The surface this nanobody covers on RelE, a toxin from an alphaproteobacterial toxin-antitoxin system, takes in an early helix, the C-terminal helix and neighboring strands. All structures and outcomes here are computed, not measured, with each substitution judged from a model of the complex.

Target sequence: MSKPLHTVVETPDYVADAKRAGTTEAERQRSVDTYAKTPDYGDEIQGSGGFRKGRVAGRGKGRSGGYRVVSIYLDETTPVFLVAVLSKGDRENFTDAEVAEFKKVATAIKSARRRSKQR

Starting nanobody: DVQLVESGGGLVQAGGSLRVSCAASGRTSSIKAMGWFRQAPGKEREFVAAIRWSDDSTYYADSVKGRFTISRDSAKNTVYLQMNSLKPEDTAVYYCAAILVSLRDLLHIDELYSYWGQGTQVTVSS

Backbone model:
Amino acid sequence: MSKPLHTVVETPDYVADAKRAGTTEAERQRSVDTYAKTPDYGDEIQGSGGFRKGRVAGRGKGRSGGYRVVSIYLDETTPVFLVAVLSKGDRENFTDAEVAEFKKVATAIKSARRRSKQR
Amino acid sequence: DVQLVESGGGLVQAGGSLRVSCAASGRTSSIKAMGWFRQAPGKEREFVAAIRWSDDSTYYADSVKGRFTISRDSAKNTVYLQMNSLKPEDTAVYYCAAILVSLRDLLHIDELYSYWGQGTQVTVSS
Repeated sequence: MSKPLHTVVETPDYVADAKRAGTTEAERQRSVDTYAKTPDYGDEIQGSGGFRKGRVAGRGKGRSGGYRVVSIYLDETTPVFLVAVLSKGDRENFTDAEVAEFKKVATAIKSARRRSKQR
Repeated sequence: DVQLVESGGGLVQAGGSLRVSCAASGRTSSIKAMGWFRQAPGKEREFVAAIRWSDDSTYYADSVKGRFTISRDSAKNTVYLQMNSLKPEDTAVYYCAAILVSLRDLLHIDELYSYWGQGTQVTVSS
């Protein structure tokens, strides 16, 4: 049983997306708590090198469910980044080209973390 | 998808100023930041400047800091690069690019940009 809380970073893009989607501060805090307890929450975007998408804060179900979060989780020593919220009109899947760019981003983060540790 | 079209390049005397523009069209809702890169003949493409959509924060290469200003018009999905105190070393093709993930320390990495314009030539004469 793992109890350590994971560091979660809400990127400026995620915060802007979440506010545009009409989320409350309480819903956003609940989303942070979800990823802090379960940093690999959601479904992996295959081929992205660690990007995931998941629905959060929608369990209450007063309406169309929660909002869809895009996150990146690489390992237990790297913060999980909340990077976007998908709008209702946004595509449900990313193109192969977009997934390839996600993989490059994931690789770049891993490389930067490795260099930081060795210094 | 997304189309990026640069404009405003040209010939200018050293010490002069020039503004280049980049208009984004198509499915622009996924764009999180836009940036400028440049490539001089015989050299590698290099980062110039970027601006994040969500908070208008800006980032500059050291070689242009203080001389160049990136800005945008949120109503038009258009990004501008105001280039002042131009030097012959600024001569290059300037490319506009758009990225889907705008993490702070990654905006200078050209391989992470998903969409690219055709480029506009800037020539600075002595």

Each trial modifies the template, meaning the best design so far. Residues are numbered sequentially along each chain, not by an antibody scheme, and belong to the binder unless marked as the target's.

What do S54G, L100F and L112Y do? S54 in CDR2 hydrogen-bonds to target D13, while in CDR3, L100 lies against target E98 and F102, and L112 against target K104 and V105. The result is a large predicted loss, with no reliable binding pose. The aromatic rings may crowd the helix.

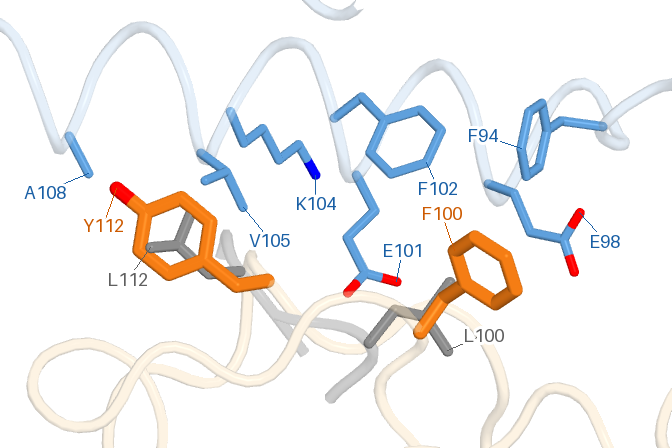
L112Y and L100F near target F102 and V105, with old side chains gray, new ones orange and target residues blue. Only one of the repeated predictions is pictured each time, with dashes for its possible hydrogen bonds; a bond that most other predictions lack is treated as absent in the text.

What if those positions, with the same contacts, receive S54V, L100I and L112A? This brings a predicted gain and becomes the template. The pose shifts: V54 meets target P12, I100 covers target E101, F102 and V105, and A112 only grazes the helix. CDR1's R27 pairs with target E101, while K32 loses its salt bridge to target D17. Compact nonpolar groups may seat better, though none can be credited alone.

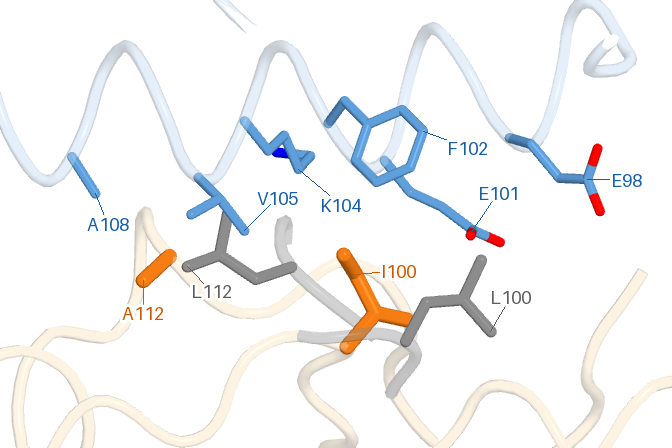
L100I and L112A near target E101, F102 and V105.

How do E111Q, A112S and Y115F fare in CDR3? E111 and A112 brush target K104, and Y115 hydrogen-bonds to target E101. They are predicted to be very damaging, leaving the pose uncertain. Losing tyrosine's hydroxyl may contribute.

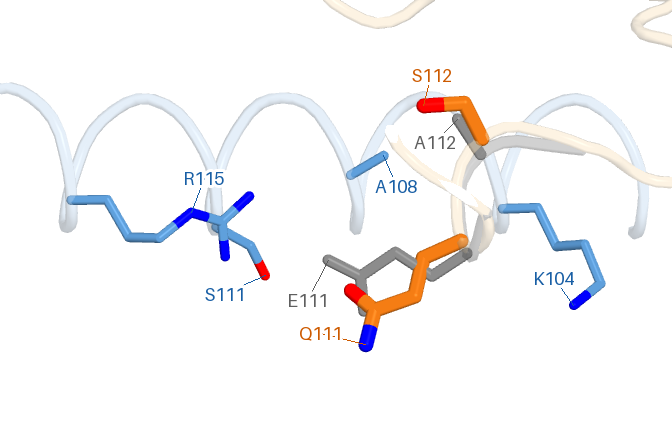
A112S and E111Q on the template's pose, near target K104 and A108.

What follows from L103T and I109D? In CDR3, L103 rests on target T11, F81 and I109, while binder I109 skims target A112 and R115. A large loss is predicted, and no dependable complex forms. Threonine may cover that largely nonpolar patch poorly.

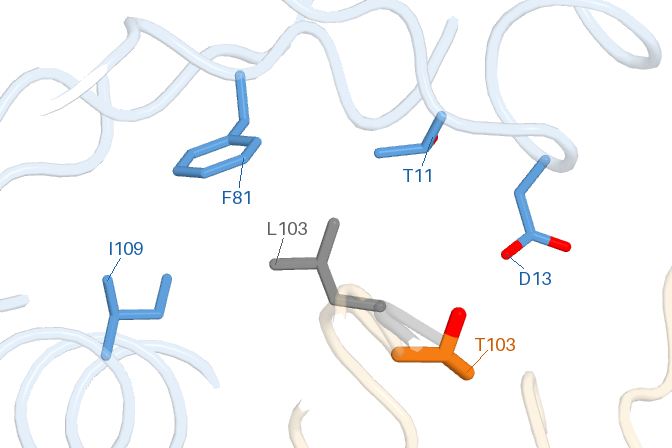
L103T on the template's pose, near target T11, F81 and I109.

What about Y113R and S114G, late in CDR3? Y113 grazes target K104, and S114 contacts target E101. The pair is predicted to be severely damaging, with no settled pose. Arginine could repel the lysine, and glycine could loosen the loop.

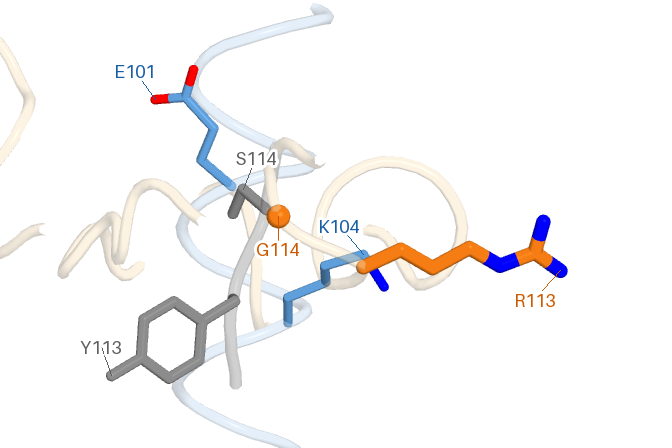
S114G and Y113R on the template's pose, near target E101 and K104.

How does the template respond to K32Y, V54A and L106A? K32 touches target D13, V54 target P12, and CDR3's L106 target A108 and I109. The predicted loss is large and the pose unreliable. Removing a positive charge near aspartate and trimming nonpolar contacts could both matter.

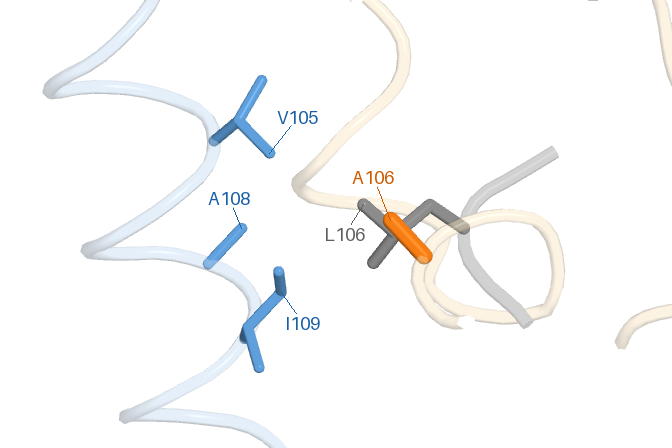
L106A near target V105, A108 and I109.

What happens with I100R, V101W and A112E? I100 and V101 together cover target F51, E101, F102 and V105, with A112 at the margin. A steep predicted loss follows, without a trustworthy pose. Charge and bulk probably suit this mostly hydrophobic center poorly.

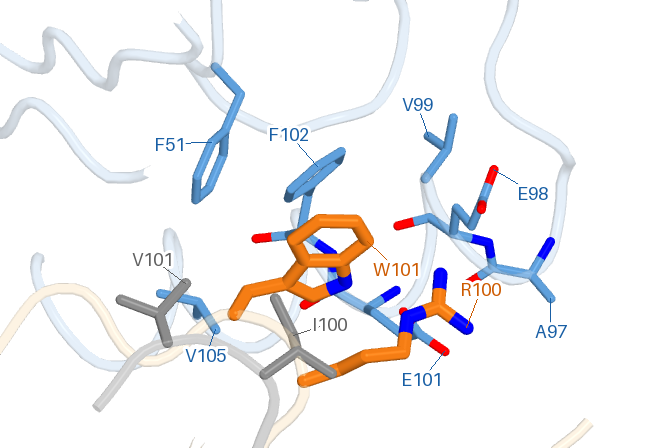
V101W and I100R on the template's pose, near target F51, F102 and V105.

Where do L103P and Y113W lead? L103 sits on the patch around target F81, and Y113 brushes target K104. They are predicted to be highly damaging, and the binder cannot be placed reliably. Proline may distort CDR3 while giving up leucine's reach.

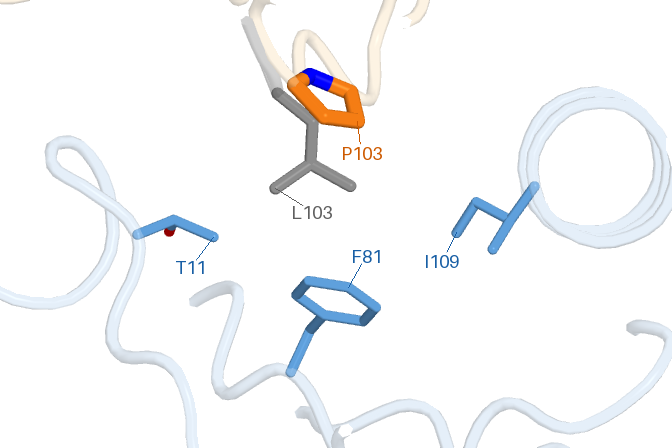
L103P on the template's pose, near target T11, F81 and I109.

What is the effect of R27N, L103N and E111H? R27 forms salt bridges with target E98 and E101, L103 contacts target F81, and E111 skims target K104. The predicted loss is large, with no clear pose. The asparagines remove charge pairing and put a polar group on a hydrophobic patch, and either could be costly.

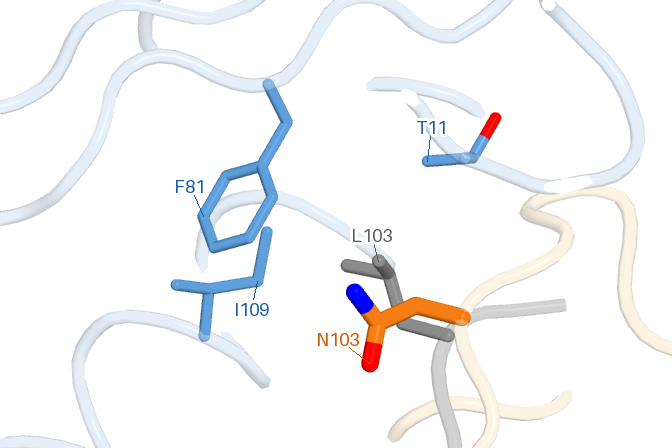
L103N on the template's pose, near target T11, F81 and I109.

What comes of I100L, I109L and Y113L? I100 lies on target E101, F102 and V105, while the other two lightly touch the same helix. These leucines are predicted to be very damaging, leaving no credible pose. The contacts do not explain so large an effect.

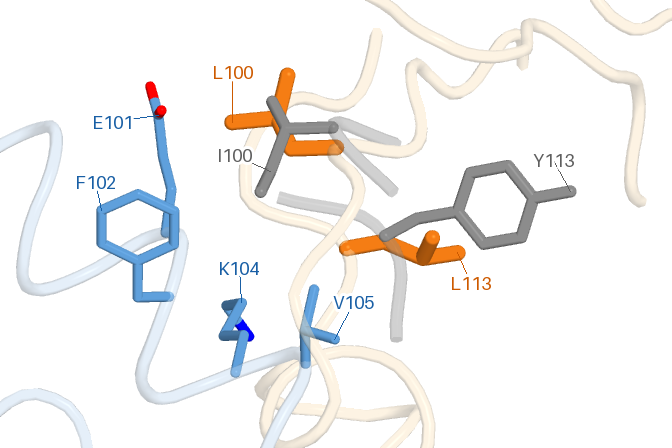
I100L and Y113L on the template's pose, near target F102, K104 and V105.

How does I109L fare alongside S114N? Binder I109 grazes target A112 and R115, and S114 rests on target E101. The pair is predicted to be advantageous and is carried forward. L109 remains peripheral, while N114 hydrogen-bonds to the backbone and side chain of target E101. E111 gains a salt bridge to target R115, though R27 and Y115 lose their bonds to target E101. The amide's longer reach plausibly helps, but is not tested alone.

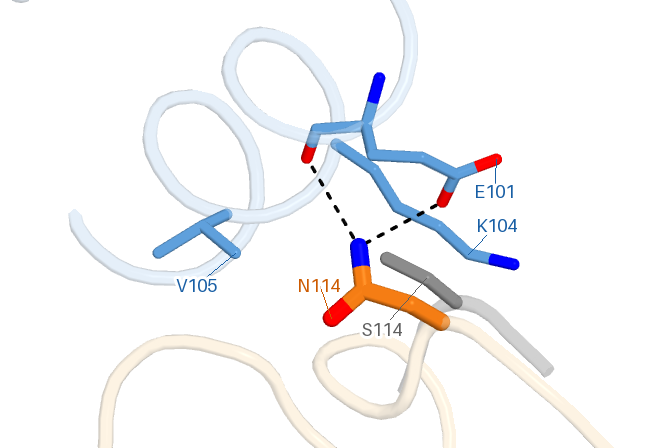
S114N near target E101, K104 and V105.

What do I100L, N114W and Y115R bring? All three original residues touch target E101, and I100 also reaches target F102 and V105. The outcome is a large predicted loss. R115 on the binder forms a salt bridge with target E101, but W114 lacks the backbone hydrogen bond and L100 misses target V105. Isoleucine's branching may fit this site better.

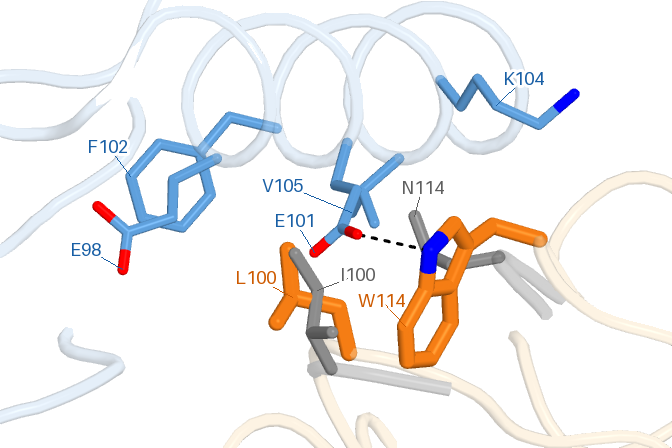
I100L and N114W near target E101, F102 and V105.

How about L103F and A112V? L103 contacts target T11, F81 and I109, and binder A112 brushes target V105 and A108. A heavy loss is predicted, with the pose unresolved. Both stay nonpolar, so shape or bulk may be responsible.

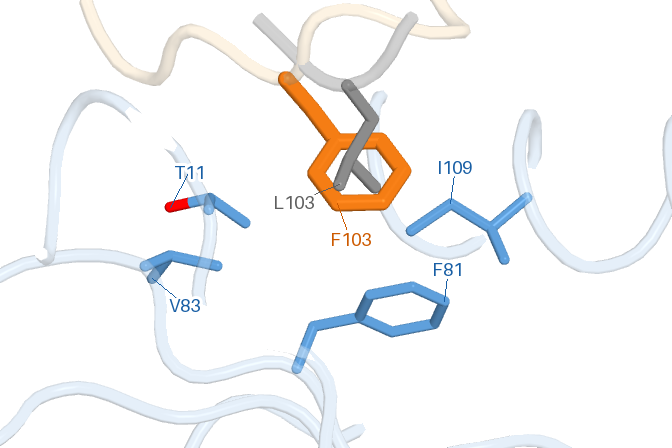
L103F near target T11, F81, V83 and I109.

What results from V101A, S102D and Y113H? V101 lies against target F51 and V105, S102 hydrogen-bonds to target D13, and Y113's backbone bonds to target K104. The set is predicted to be strongly damaging and yields no convincing pose. Alanine may leave a gap, and the two aspartates may repel each other.

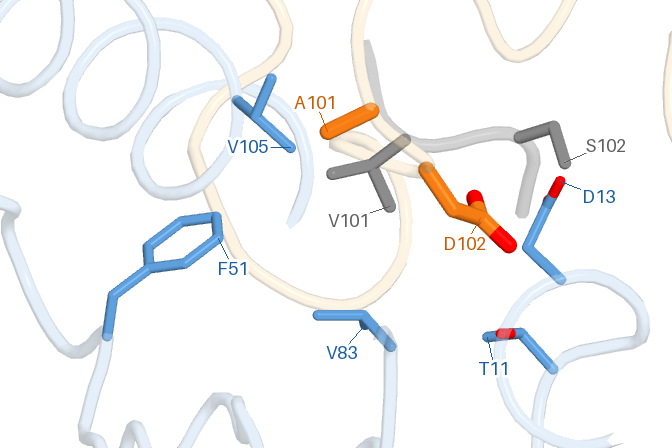
V101A and S102D on the template's pose, near target D13, F51 and V105.

What do W53L in CDR2 and R104E and D105F in CDR3 do? None of the original residues touches the target consistently. A predicted gain makes this the template. L53 and E104 stay clear, but F105 settles on target F81 and I109, the latter no longer touched by L103. R27 and Y115 regain their bonds to target E101, while N114 keeps only its hydrogen bond to the backbone. The added hydrophobic coverage is a likely, though unisolated, cause.

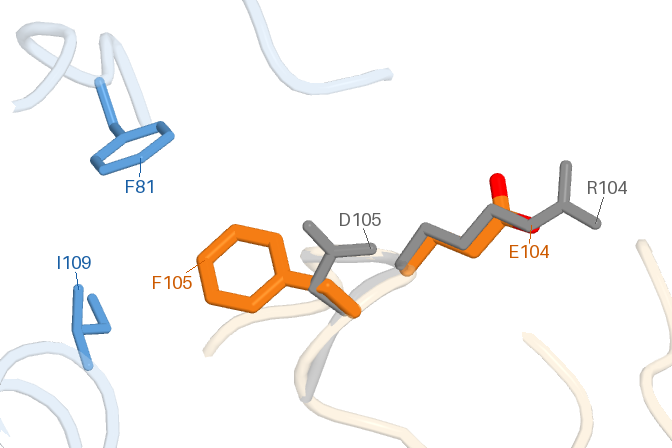
D105F and R104E near target F81 and I109.

What changes with K32R and L106Y? K32 contacts target D13, and L106 target I109. They are predicted to be tolerated, with no real gain, so the template stays. R32 adds a salt bridge to target D17 and Y106 keeps leucine's contact, but S102 loses its hydrogen bond to target D13. Such changes may cancel out.

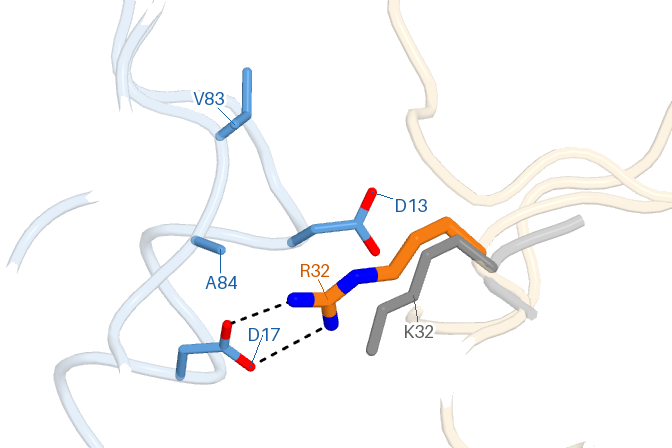
K32R near target D13 and D17.

How do R52Y, V54N and N114Q perform? R52 and V54 in CDR2 lie on target P12, V54 also meets target D13, and N114 bonds to the backbone of target E101. The predicted loss is large. Y52 loses steady contact, N54 only brushes the helix, and Q114 lacks the backbone bond. A looser hold on both helices may explain it.

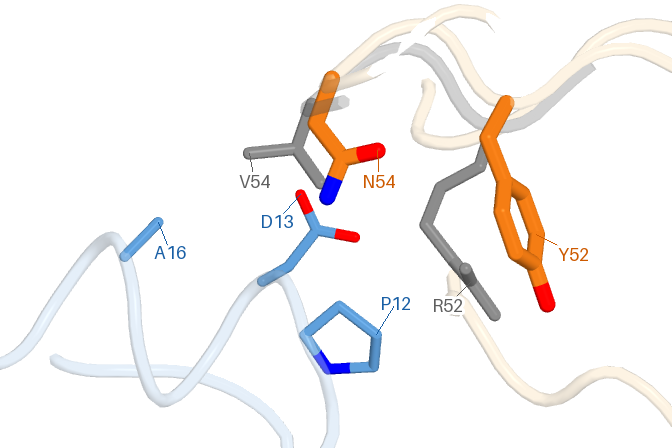
V54N and R52Y near target P12, D13 and A16.

What is the result of S30R, L109F and N114D? CDR1's S30 grazes target E101, L109 skims target A112 and R115, and N114 bonds to target E101's backbone. They are predicted to be very damaging, although R30 pairs with target E101 and F109 rests on target A112. D114 cannot donate the hydrogen bond and places negative charge beside glutamate, which may outweigh those additions.

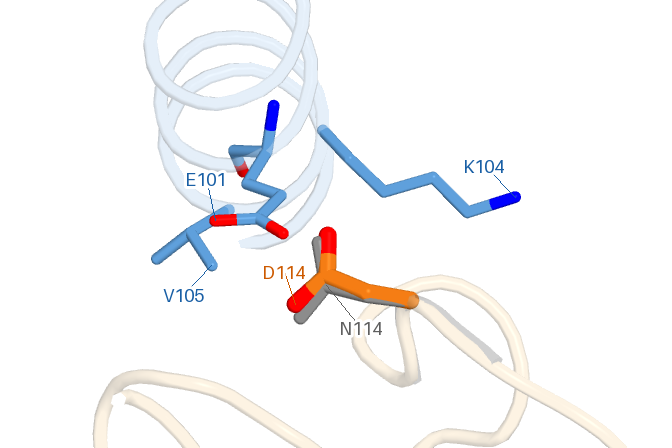
N114D near target E101, K104 and V105.

The best design carries W53L, S54V, L100I, R104E, D105F, I109L, L112A and S114N. It shows a large predicted gain over the start, and its modelled interface is confident.

Final nanobody: DVQLVESGGGLVQAGGSLRVSCAASGRTSSIKAMGWFRQAPGKEREFVAAIRLVDDSTYYADSVKGRFTISRDSAKNTVYLQMNSLKPEDTAVYYCAAIIVSLEFLLHLDEAYNYWGQGTQVTVSS

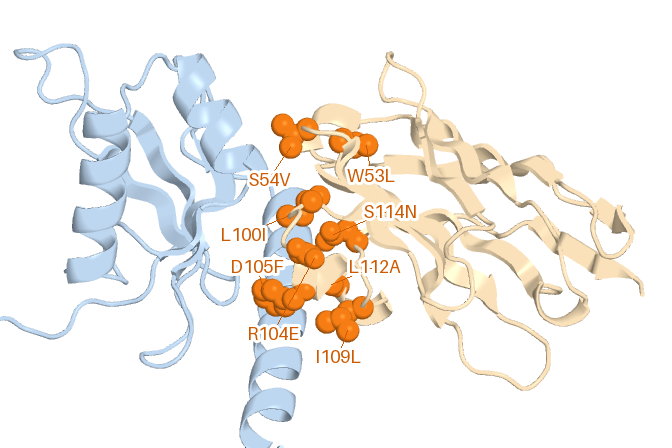
The final complex, with the target pale blue, the binder pale orange and substituted side chains as orange spheres.

The predictions favor a hydrophobic CDR3 center: I100 and V101 over target F51, F102 and V105, with L103, F105 and L106 covering target F81 and I109. At the early helix they favor V54 and R52 against target P12, with lysine or arginine at 32 and S102's hydroxyl by target D13. Along the C-terminal helix they favor complementary polar groups: R27 for target E98 and E101, N114 and Y115 as donors to target E101, and E111 for target R115. They disfavor polar or bulky replacements at 100, 101 and 103, enlarging binder A112, and acids beside target D13 or E101. Because substitutions always came in groups, these preferences remain inferences.